# Fitting a helical minibinder to a DUF4406 surface

The site on this DUF4406 domain-containing protein posed a problem of mixed chemistry: a binder had to cover aliphatic and aromatic side chains while accommodating the charged groups beside them. All structures and binding outcomes here were computed, and none was measured.

Target sequence: MTDKPMLILIAGPYRSGTDGDPQAMASNLARLEAAAWPVFAAGHVPVIGEWVALPVLRSAGAGPTDPLADQVLYPTAERLLAHCDAVLRLPGDSTGADQDVATARRRGLPIYHDANEIPRRTPQETA

Starting minibinder, 85 residues: DDDDAEDLFLFENIAYAIFSQFLRFKERAKDPDKFGEEFKRAFDVIEEKAEKDPDLSDEAKKEFAYQLDRMKQRIDELIEEAKKR

Folding the sequences together gives this model.
């Protein structure tokens, strides 16, 4: 439990298991984004590596299946995680999410597997 | 330098992504004022992370704080507009 809001990385499948299908990747991104609301509701701040990395790829004229994507997605997630206080690992096979979890473990960060595990920030008393 | 620009870019994109989530969900908020305050608090968390980043110059930190202030002002405007509609 913490009184201080955390910056929490939501990690899970994006490209993994999609065979490059744009609709499958969009569905995976929507799942990552859907976990953002429970994190906010717990009093914390969600971030998703794809929120930062995909605009970078787009500005280079590249999509997530471009050979350039690994050079952007993985380092972006690493830099982002350096500022995070925890990871929420969503279900599903993902090389990128496994790397995020491994990095978080090396840094001693909490790793949650369901939003309900995240400690709620102490609400302000109004009584 | 290169580290300064890279970290400023990172924080700017985080802030933009958070603001985009506010836009996505604001019409579903049961308590618009509380909803707005929660997102402004999220910007305060991000600002604190930027302030502690040894790779950001003082100039970059000031620029980012200014951008966040503008986003918070925009949140207030959007909440007030929603209440009048």
């Amino acid at each position: 439990m913490t009184d201080k809001p955390m910056l929490i990385l939501i990690a899970g499948p994006y490209r993994s298991g999609t065979d490059g299908d744009p609709q499958a990747m969009a569905s995976n991104l929507a799942r990552l984004e859907a976990a953002a609301w429970p994190v906010f509701a717990a009093g914390h701040v969600p971030v998703i590596g794809e929120w930062v990395a995909l605009p970078v790829l787009r500005s280079a004229g590249a999509g997530p299946t471009d050979p350039l994507a690994d050079q952007v997605l993985y380092p972006t997630a690493e830099r982002l995680l350096a500022h995070c206080d925890a990871v929420l690992r969503l279900p599903g096979d993902s090389t990128g999410a496994d790397q995020d979890v491994a990095t978080a473990r090396r840094r001693g960060l909490p790793i949650y597997h369901d939003a309900n595990e995240i400690p709620r920030r102490t609400p302000q008393e109004t009584a | 330098d290169d580290d300064d620009a890279e970290d400023l870019f990172l924080f700017e994109n985080i802030a933009y992504a958070i603001f985009s989530q506010f836009l996505r969900f604001k019409e579903r908020a049961k308590d618009p004022d509380k909803f707005g305050e929660e997102f402004k608090r999220a910007f305060d968390v991000i600002e604190e992370k930027a302030e502690k980043d040894p790779d950001l110059s003082d100039e970059a930190k000031k620029e980012f704080a200014y951008q966040l202030d503008r986003m918070k002002q925009r949140i207030d405007e959007l909440i007030e507009e929603a209440k009048k509609r």

Binder helix 1 lay against target V47, W51, V52 and L80, while helix 2 covered target L7, W37, F40 and V45. Target E33, R79, H83 and D85 offered polar partners. Each step mutated the current lead, meaning the best design up to that point.

## Step 1. V45I and K49Q

Binder V45 rested on target P5 and V45. Binder K49 touched target L7, hydrogen-bonded to the H83 backbone and formed a salt bridge with D85.

The variant showed much poorer predicted binding and was dropped. No reliable pose emerged. Glutamine lacks the charge to pair with target D85, a plausible cause, although the extra bulk at binder position 45 could not be assessed separately.

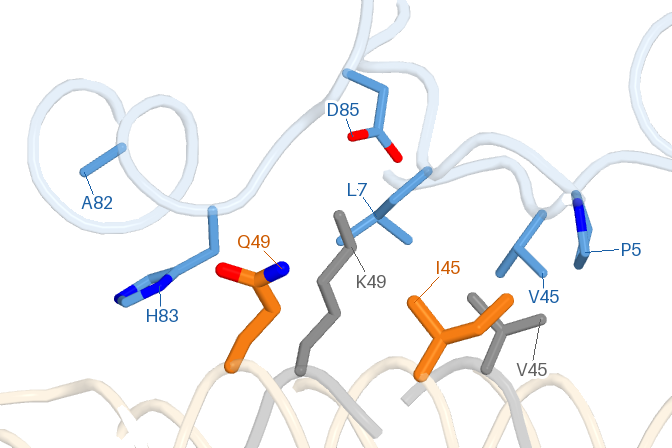
Binder K49Q and V45I near target P5, L7, V45, H83 and D85, with old side chains gray, new ones orange and target residues blue. These views use one predicted model apiece and draw its polar contacts as dashes; some don't hold up in repeat predictions, and the text doesn't count them.

## Step 2. L10V and A42Y

Binder L10 sat among target V52, R79 and L80, and binder A42 met target V45.

With these mutations, expected binding was greatly diminished, so the current lead stayed. Binder V10 only grazed target R79 and L80. Binder Y42 reached target F40, V45 and the H44 backbone, but binder F35 and I46 lost contacts. Valine was probably too short, and tyrosine may have displaced helix 2.

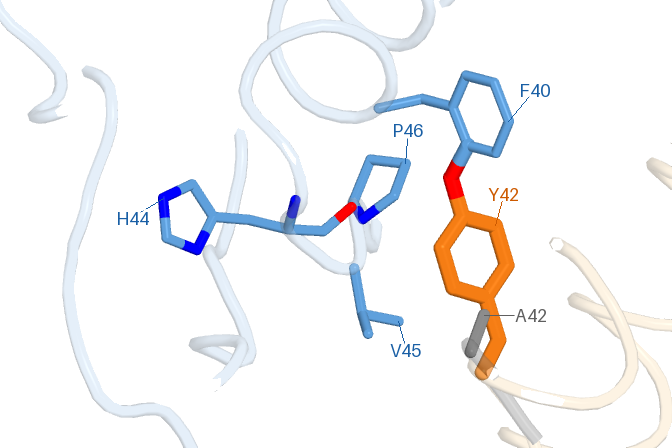
Binder A42Y beside target F40, H44, V45 and P46.

## Step 3. L10M, N13I and K49S

Binder L10 and N13 shared target V52, while binder K49 engaged target L7, H83 and D85.

The computed binding call was a large loss, and none of the mutations was kept. The binder could not be placed with confidence. As in step 1, the lysine that paired with target D85 was gone, though either helix 1 mutation could also have contributed.

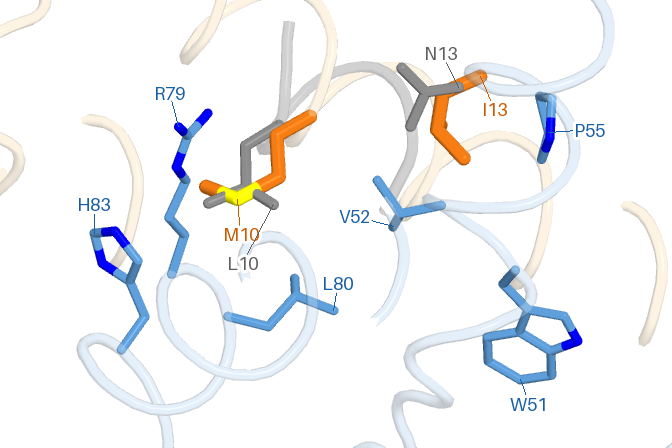
Binder L10M and N13I with target W51, V52, R79 and L80.

## Step 4. L10Y and A17L

On helix 1, binder L10 contacted target V52, R79 and L80, and binder A17 lay against target W51.

This variant showed far weaker predicted binding and was set aside. It gave no dependable structure to inspect. Both side chains grew, so crowding between helix 1 and the target was a reasonable guess.

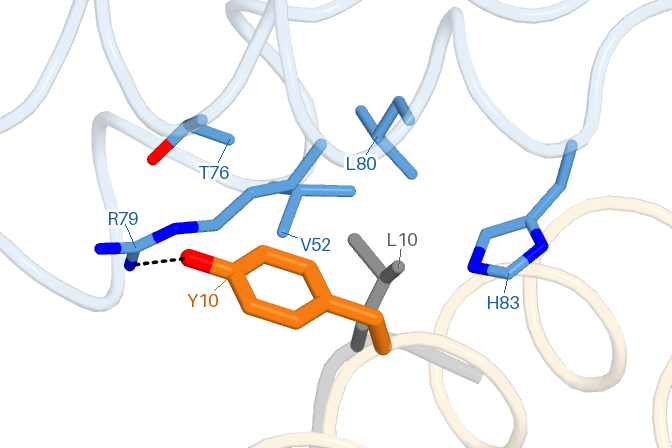
Binder L10Y among target V52, T76, R79, L80 and H83.

## Step 5. Q21E and I46R

Binder Q21 leaned on target W51, and binder I46 covered the target strand residues L7 and V45.

Given this pair, binding was expected to fall sharply, and the current lead remained. The pose was uncertain. Both mutations put charges where neutral side chains had met nonpolar surface, and stripping water from those charges was probably costly.

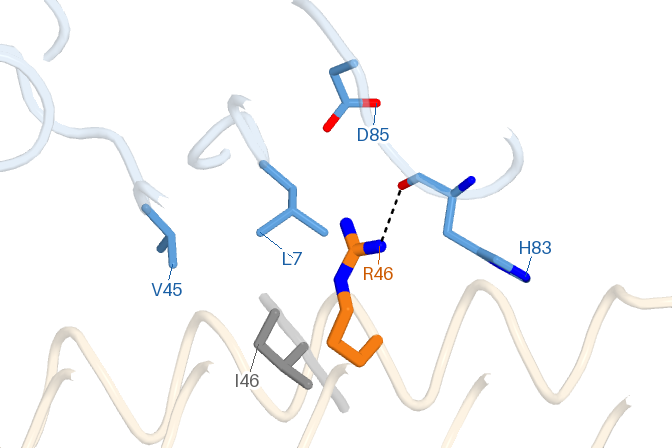
Binder I46R near target L7, V45, H83 and D85.

## Step 6. F9V, L10M and N13P

Binder F9 touched target V56, while binder L10 and N13 both met target V52.

The predicted result was a large loss, and the variant was discarded. No trustworthy arrangement of the complex emerged. Proline lacks the backbone NH that a helix needs for hydrogen bonding, so N13P may have distorted helix 1, while F9V removed a broad packing surface.

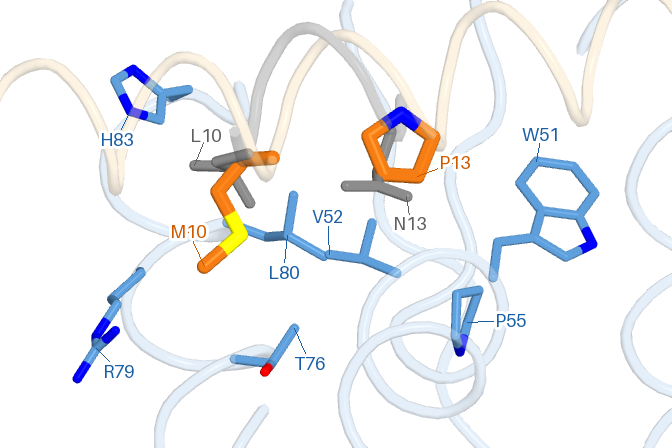
Binder L10M and N13P with target V52, P55, R79 and L80.

## Step 7. Q21F and F35L

Binder Q21 contacted target W51 from helix 1, and binder F35 contacted target W37 from helix 2.

The variant showed better predicted binding and became the current lead. Binder F21 settled against target A36, W37 and F40, and binder L35 still reached W37. Some contacts disappeared, including the salt bridge from binder R24 to target E33. Burying a ring in this aromatic patch probably outweighed those losses, although the mutations were not tested apart.

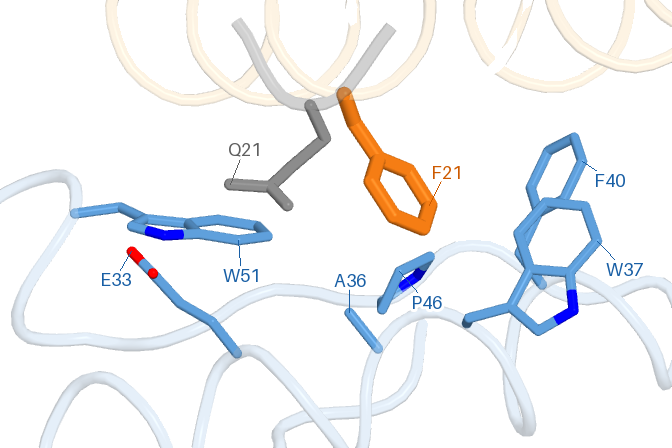
Binder Q21F among target E33, A36, W37, F40 and W51.

## Step 8. E6A and A17G

In the current lead, binder E6 lay along target R79 and formed a salt bridge with it. Binder A17 touched target W51.

Given these smaller residues, expected binding improved, and both were carried forward. Each barely reached its old partner, but binder L10 regained target R79, and binder F21 added target P46 and W51. Glycine usually destabilizes a helix, yet trimming here may have let the neighbours sit closer. Either mutation could have been responsible.

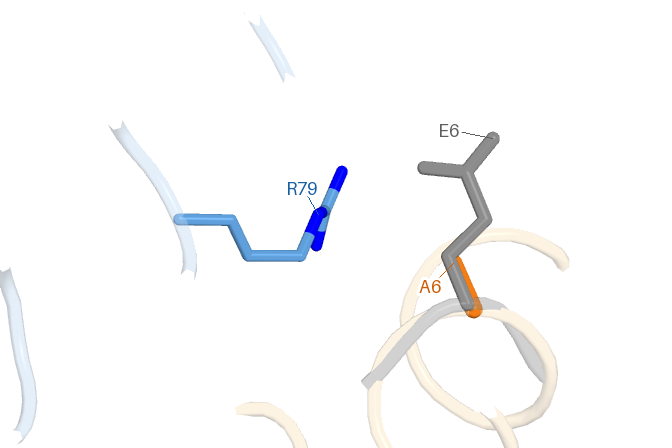
Binder E6A beside target R79.

## Step 9. F11N, N13Q and G17A

Binder F11 rested on target H83, binder N13 met target V52 and P55, and binder G17 skimmed target W51.

The computed call was a large loss, leaving the current lead in place. Binder A17 restored packing with target W51, but binder N11 scarcely reached H83 and binder Q13 kept only V52. Binder F9, L10 and I46 also lost contacts. Removing the ring beside the target histidine may have helped loosen the interface.

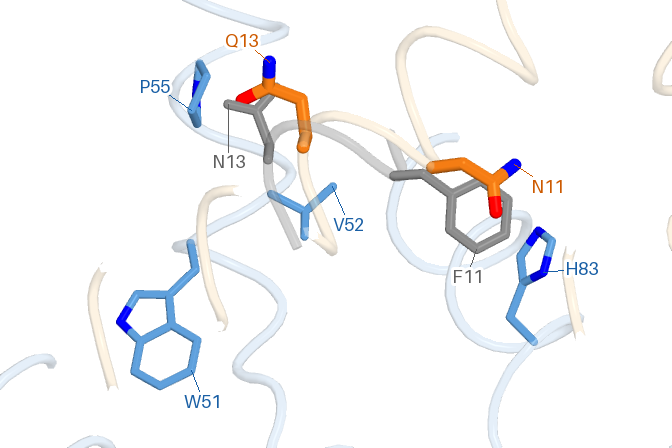
Binder N13Q and F11N with target W51, V52, P55 and H83.

## Step 10. F9W and I46L

Binder F9 covered target P55 and V56, and binder I46 spanned target L7 and V45.

The variant showed poorer predicted binding and was not kept. Binder W9 added target V52, but binder L46 lost target V45, and binder F21 and K49 shed packing contacts. Leucine branches farther from the backbone than isoleucine and may have fitted the strands less well, or the larger ring may have shifted the binder.

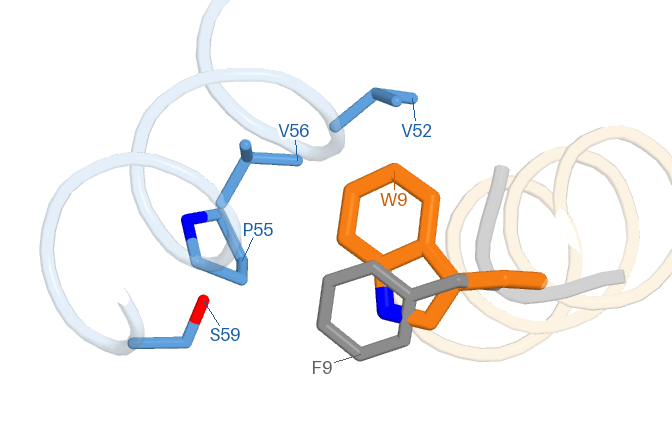
Binder F9W near target V52, P55, V56 and S59.

## Step 11. G17I and I18L

Binder G17 made only glancing contact with target W51, while binder I18 touched target V45 and W51.

With this pair, expected binding was diminished, and the current lead stood. Binder I17 now pressed on target W51, and binder L18 retained only target V45. Binder F9 and N13 lost target P55, and binder F21 lost target W37, suggesting that bulk at position 17 propped the helix away.

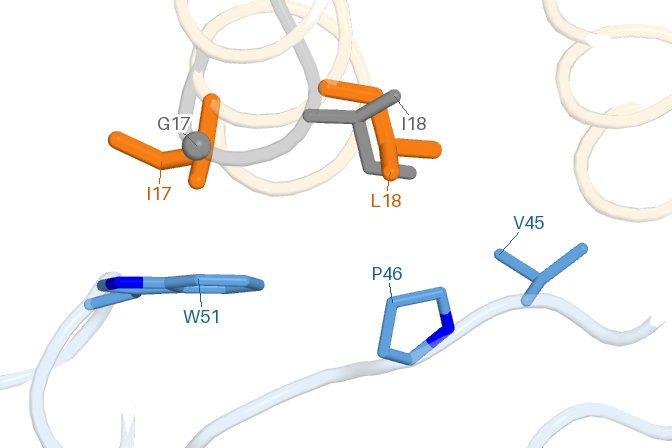
Binder I18L and G17I beside target V45, P46 and W51.

## Step 12. F11W, N13Y and G17A

Binder F11 faced target H83, binder N13 lay on target V52 and P55, and binder G17 brushed target W51.

The predicted call was a loss, so these mutations were dropped. All three new side chains packed against the same partners, while binder F9, I14 and I46 lost target P55, V47 and L7, respectively. The added volume apparently disturbed neighbours without finding new partners.

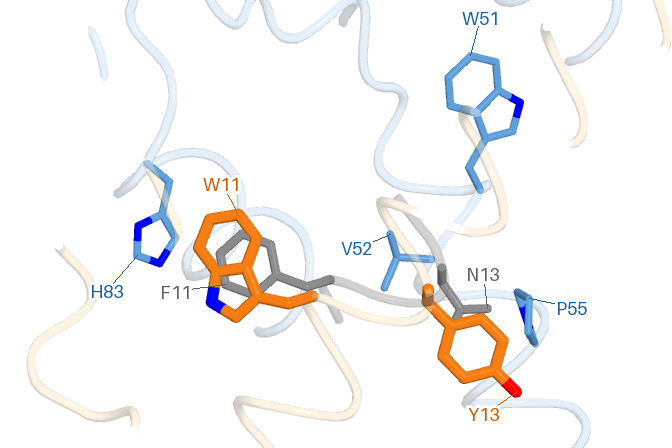
Binder N13Y and F11W with target W51, V52, P55 and H83.

## Step 13. L10M and K34A

Binder L10 contacted target V52, R79 and L80, whereas binder K34 had no lasting target contact.

The variant showed essentially unchanged predicted binding and did not replace the current lead. Binder M10 kept leucine's partners and added target H83, perhaps offsetting packing lost by binder F21, I46 and K49. Methionine thus seemed tolerated, which pointed to its companion mutations as the trouble in steps 3 and 6.

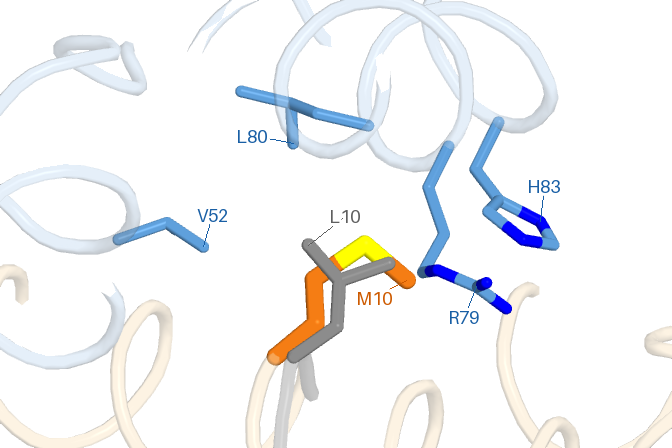
Binder L10M among target V52, R79, L80 and H83.

## Step 14. F21I and F39V

Binder F21 nestled among target A36, W37, F40, P46 and W51, and binder F39 met target F40.

Given these replacements, binding was expected to weaken, and both phenylalanines stayed. Binder I21 reached only target W37 and P46, while binder V39 still touched target F40. Smaller, branched side chains probably covered this aromatic patch less fully than flat rings.

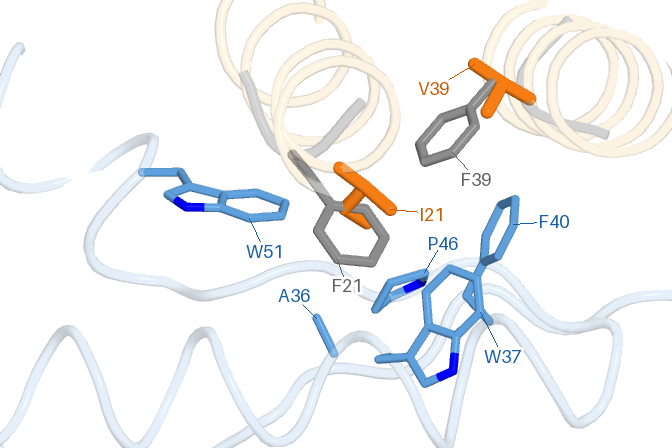
Binder F21I and F39V with target A36, W37, F40, P46 and W51.

## Step 15. D7E and R41L

Binder D7 formed a salt bridge with target R79, and binder R41 had no persistent partner on the target.

The computed call was little or no change, and neither mutation was adopted. Binder E7 preserved the bridge and hydrogen-bonded to target H83, while binder L41 grazed target R121. The new hydrogen bond may have done little more than replace one made with water.

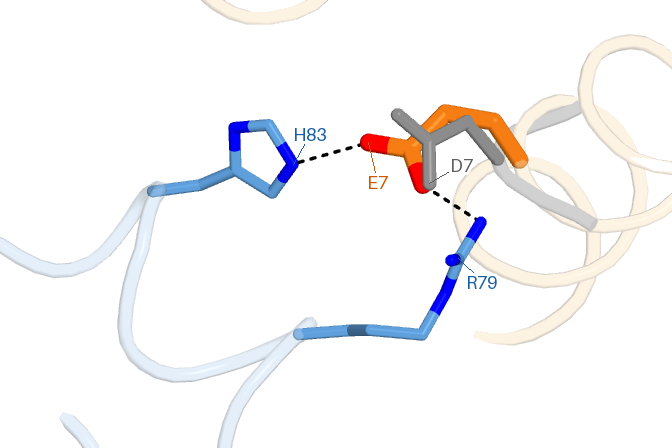
Binder D7E near target R79 and H83.

## Step 16. L10M, I18F and V45F

Binder L10 touched target V52, R79 and L80. Binder I18 met target V45 and W51, and binder V45 lay on target P5 and V45.

The variant showed better predicted binding and became the current lead. Binder M10 added target H83, binder F18 covered target F40, V45 and P46, and binder F45 spread across target P5, M6, L7 and V45. Binder D53 gained a hydrogen bond to target H83, although binder F21, A42 and I46 lost contacts. Since L10M had looked neutral in step 13, the rings were the likelier contributors, but neither was isolated.

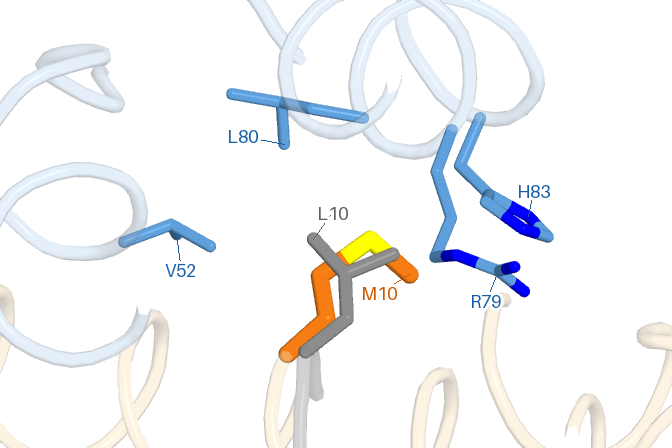
Binder L10M beside target V52, R79, L80 and H83.

## What the predictions favored

The best design came from step 16 and carried E6A, L10M, A17G, I18F, Q21F, F35L and V45F. Its interface was confidently modelled, and its predicted binding was far better than that of the start.

Final sequence: DDDDAADLFMFENIAYGFFSFFLRFKERAKDPDKLGEEFKRAFDFIEEKAEKDPDLSDEAKKEFAYQLDRMKQRIDELIEEAKKR

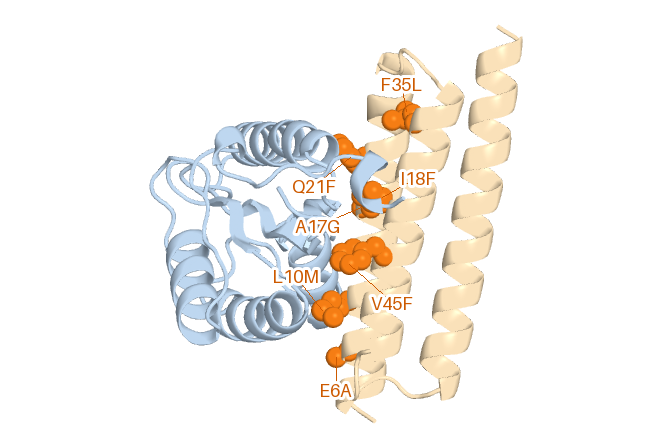
The whole final complex, with the target pale blue, the binder pale orange and side chains that differ from the start as orange spheres.

The predictions favored phenylalanine at binder positions 18 and 21, around target W37, F40 and P46, and at binder position 45, over target P5 to L7. Leucine or methionine suited binder position 10, beside target V52 and L80. Binder F9, F11, N13, I14, F39 and I46 supplied further packing, and glycine at position 17 appeared to leave room for target W51.

Around this core, the favored design kept complementary charges: binder D3 and D7 with target R79, binder R24 with target E33, and binder K49 with target D85.

The predictions disfavored variants that enlarged binder G17, put valine or tyrosine at position 10, replaced N13 or K49, charged positions 21 and 46, or removed the rings at 9, 11, 21 or 39. Because every step combined mutations, these preferences remained inferences. Together they pointed to broad rings over the target's nonpolar patches and minimal bulk where helix 1 passed target W51.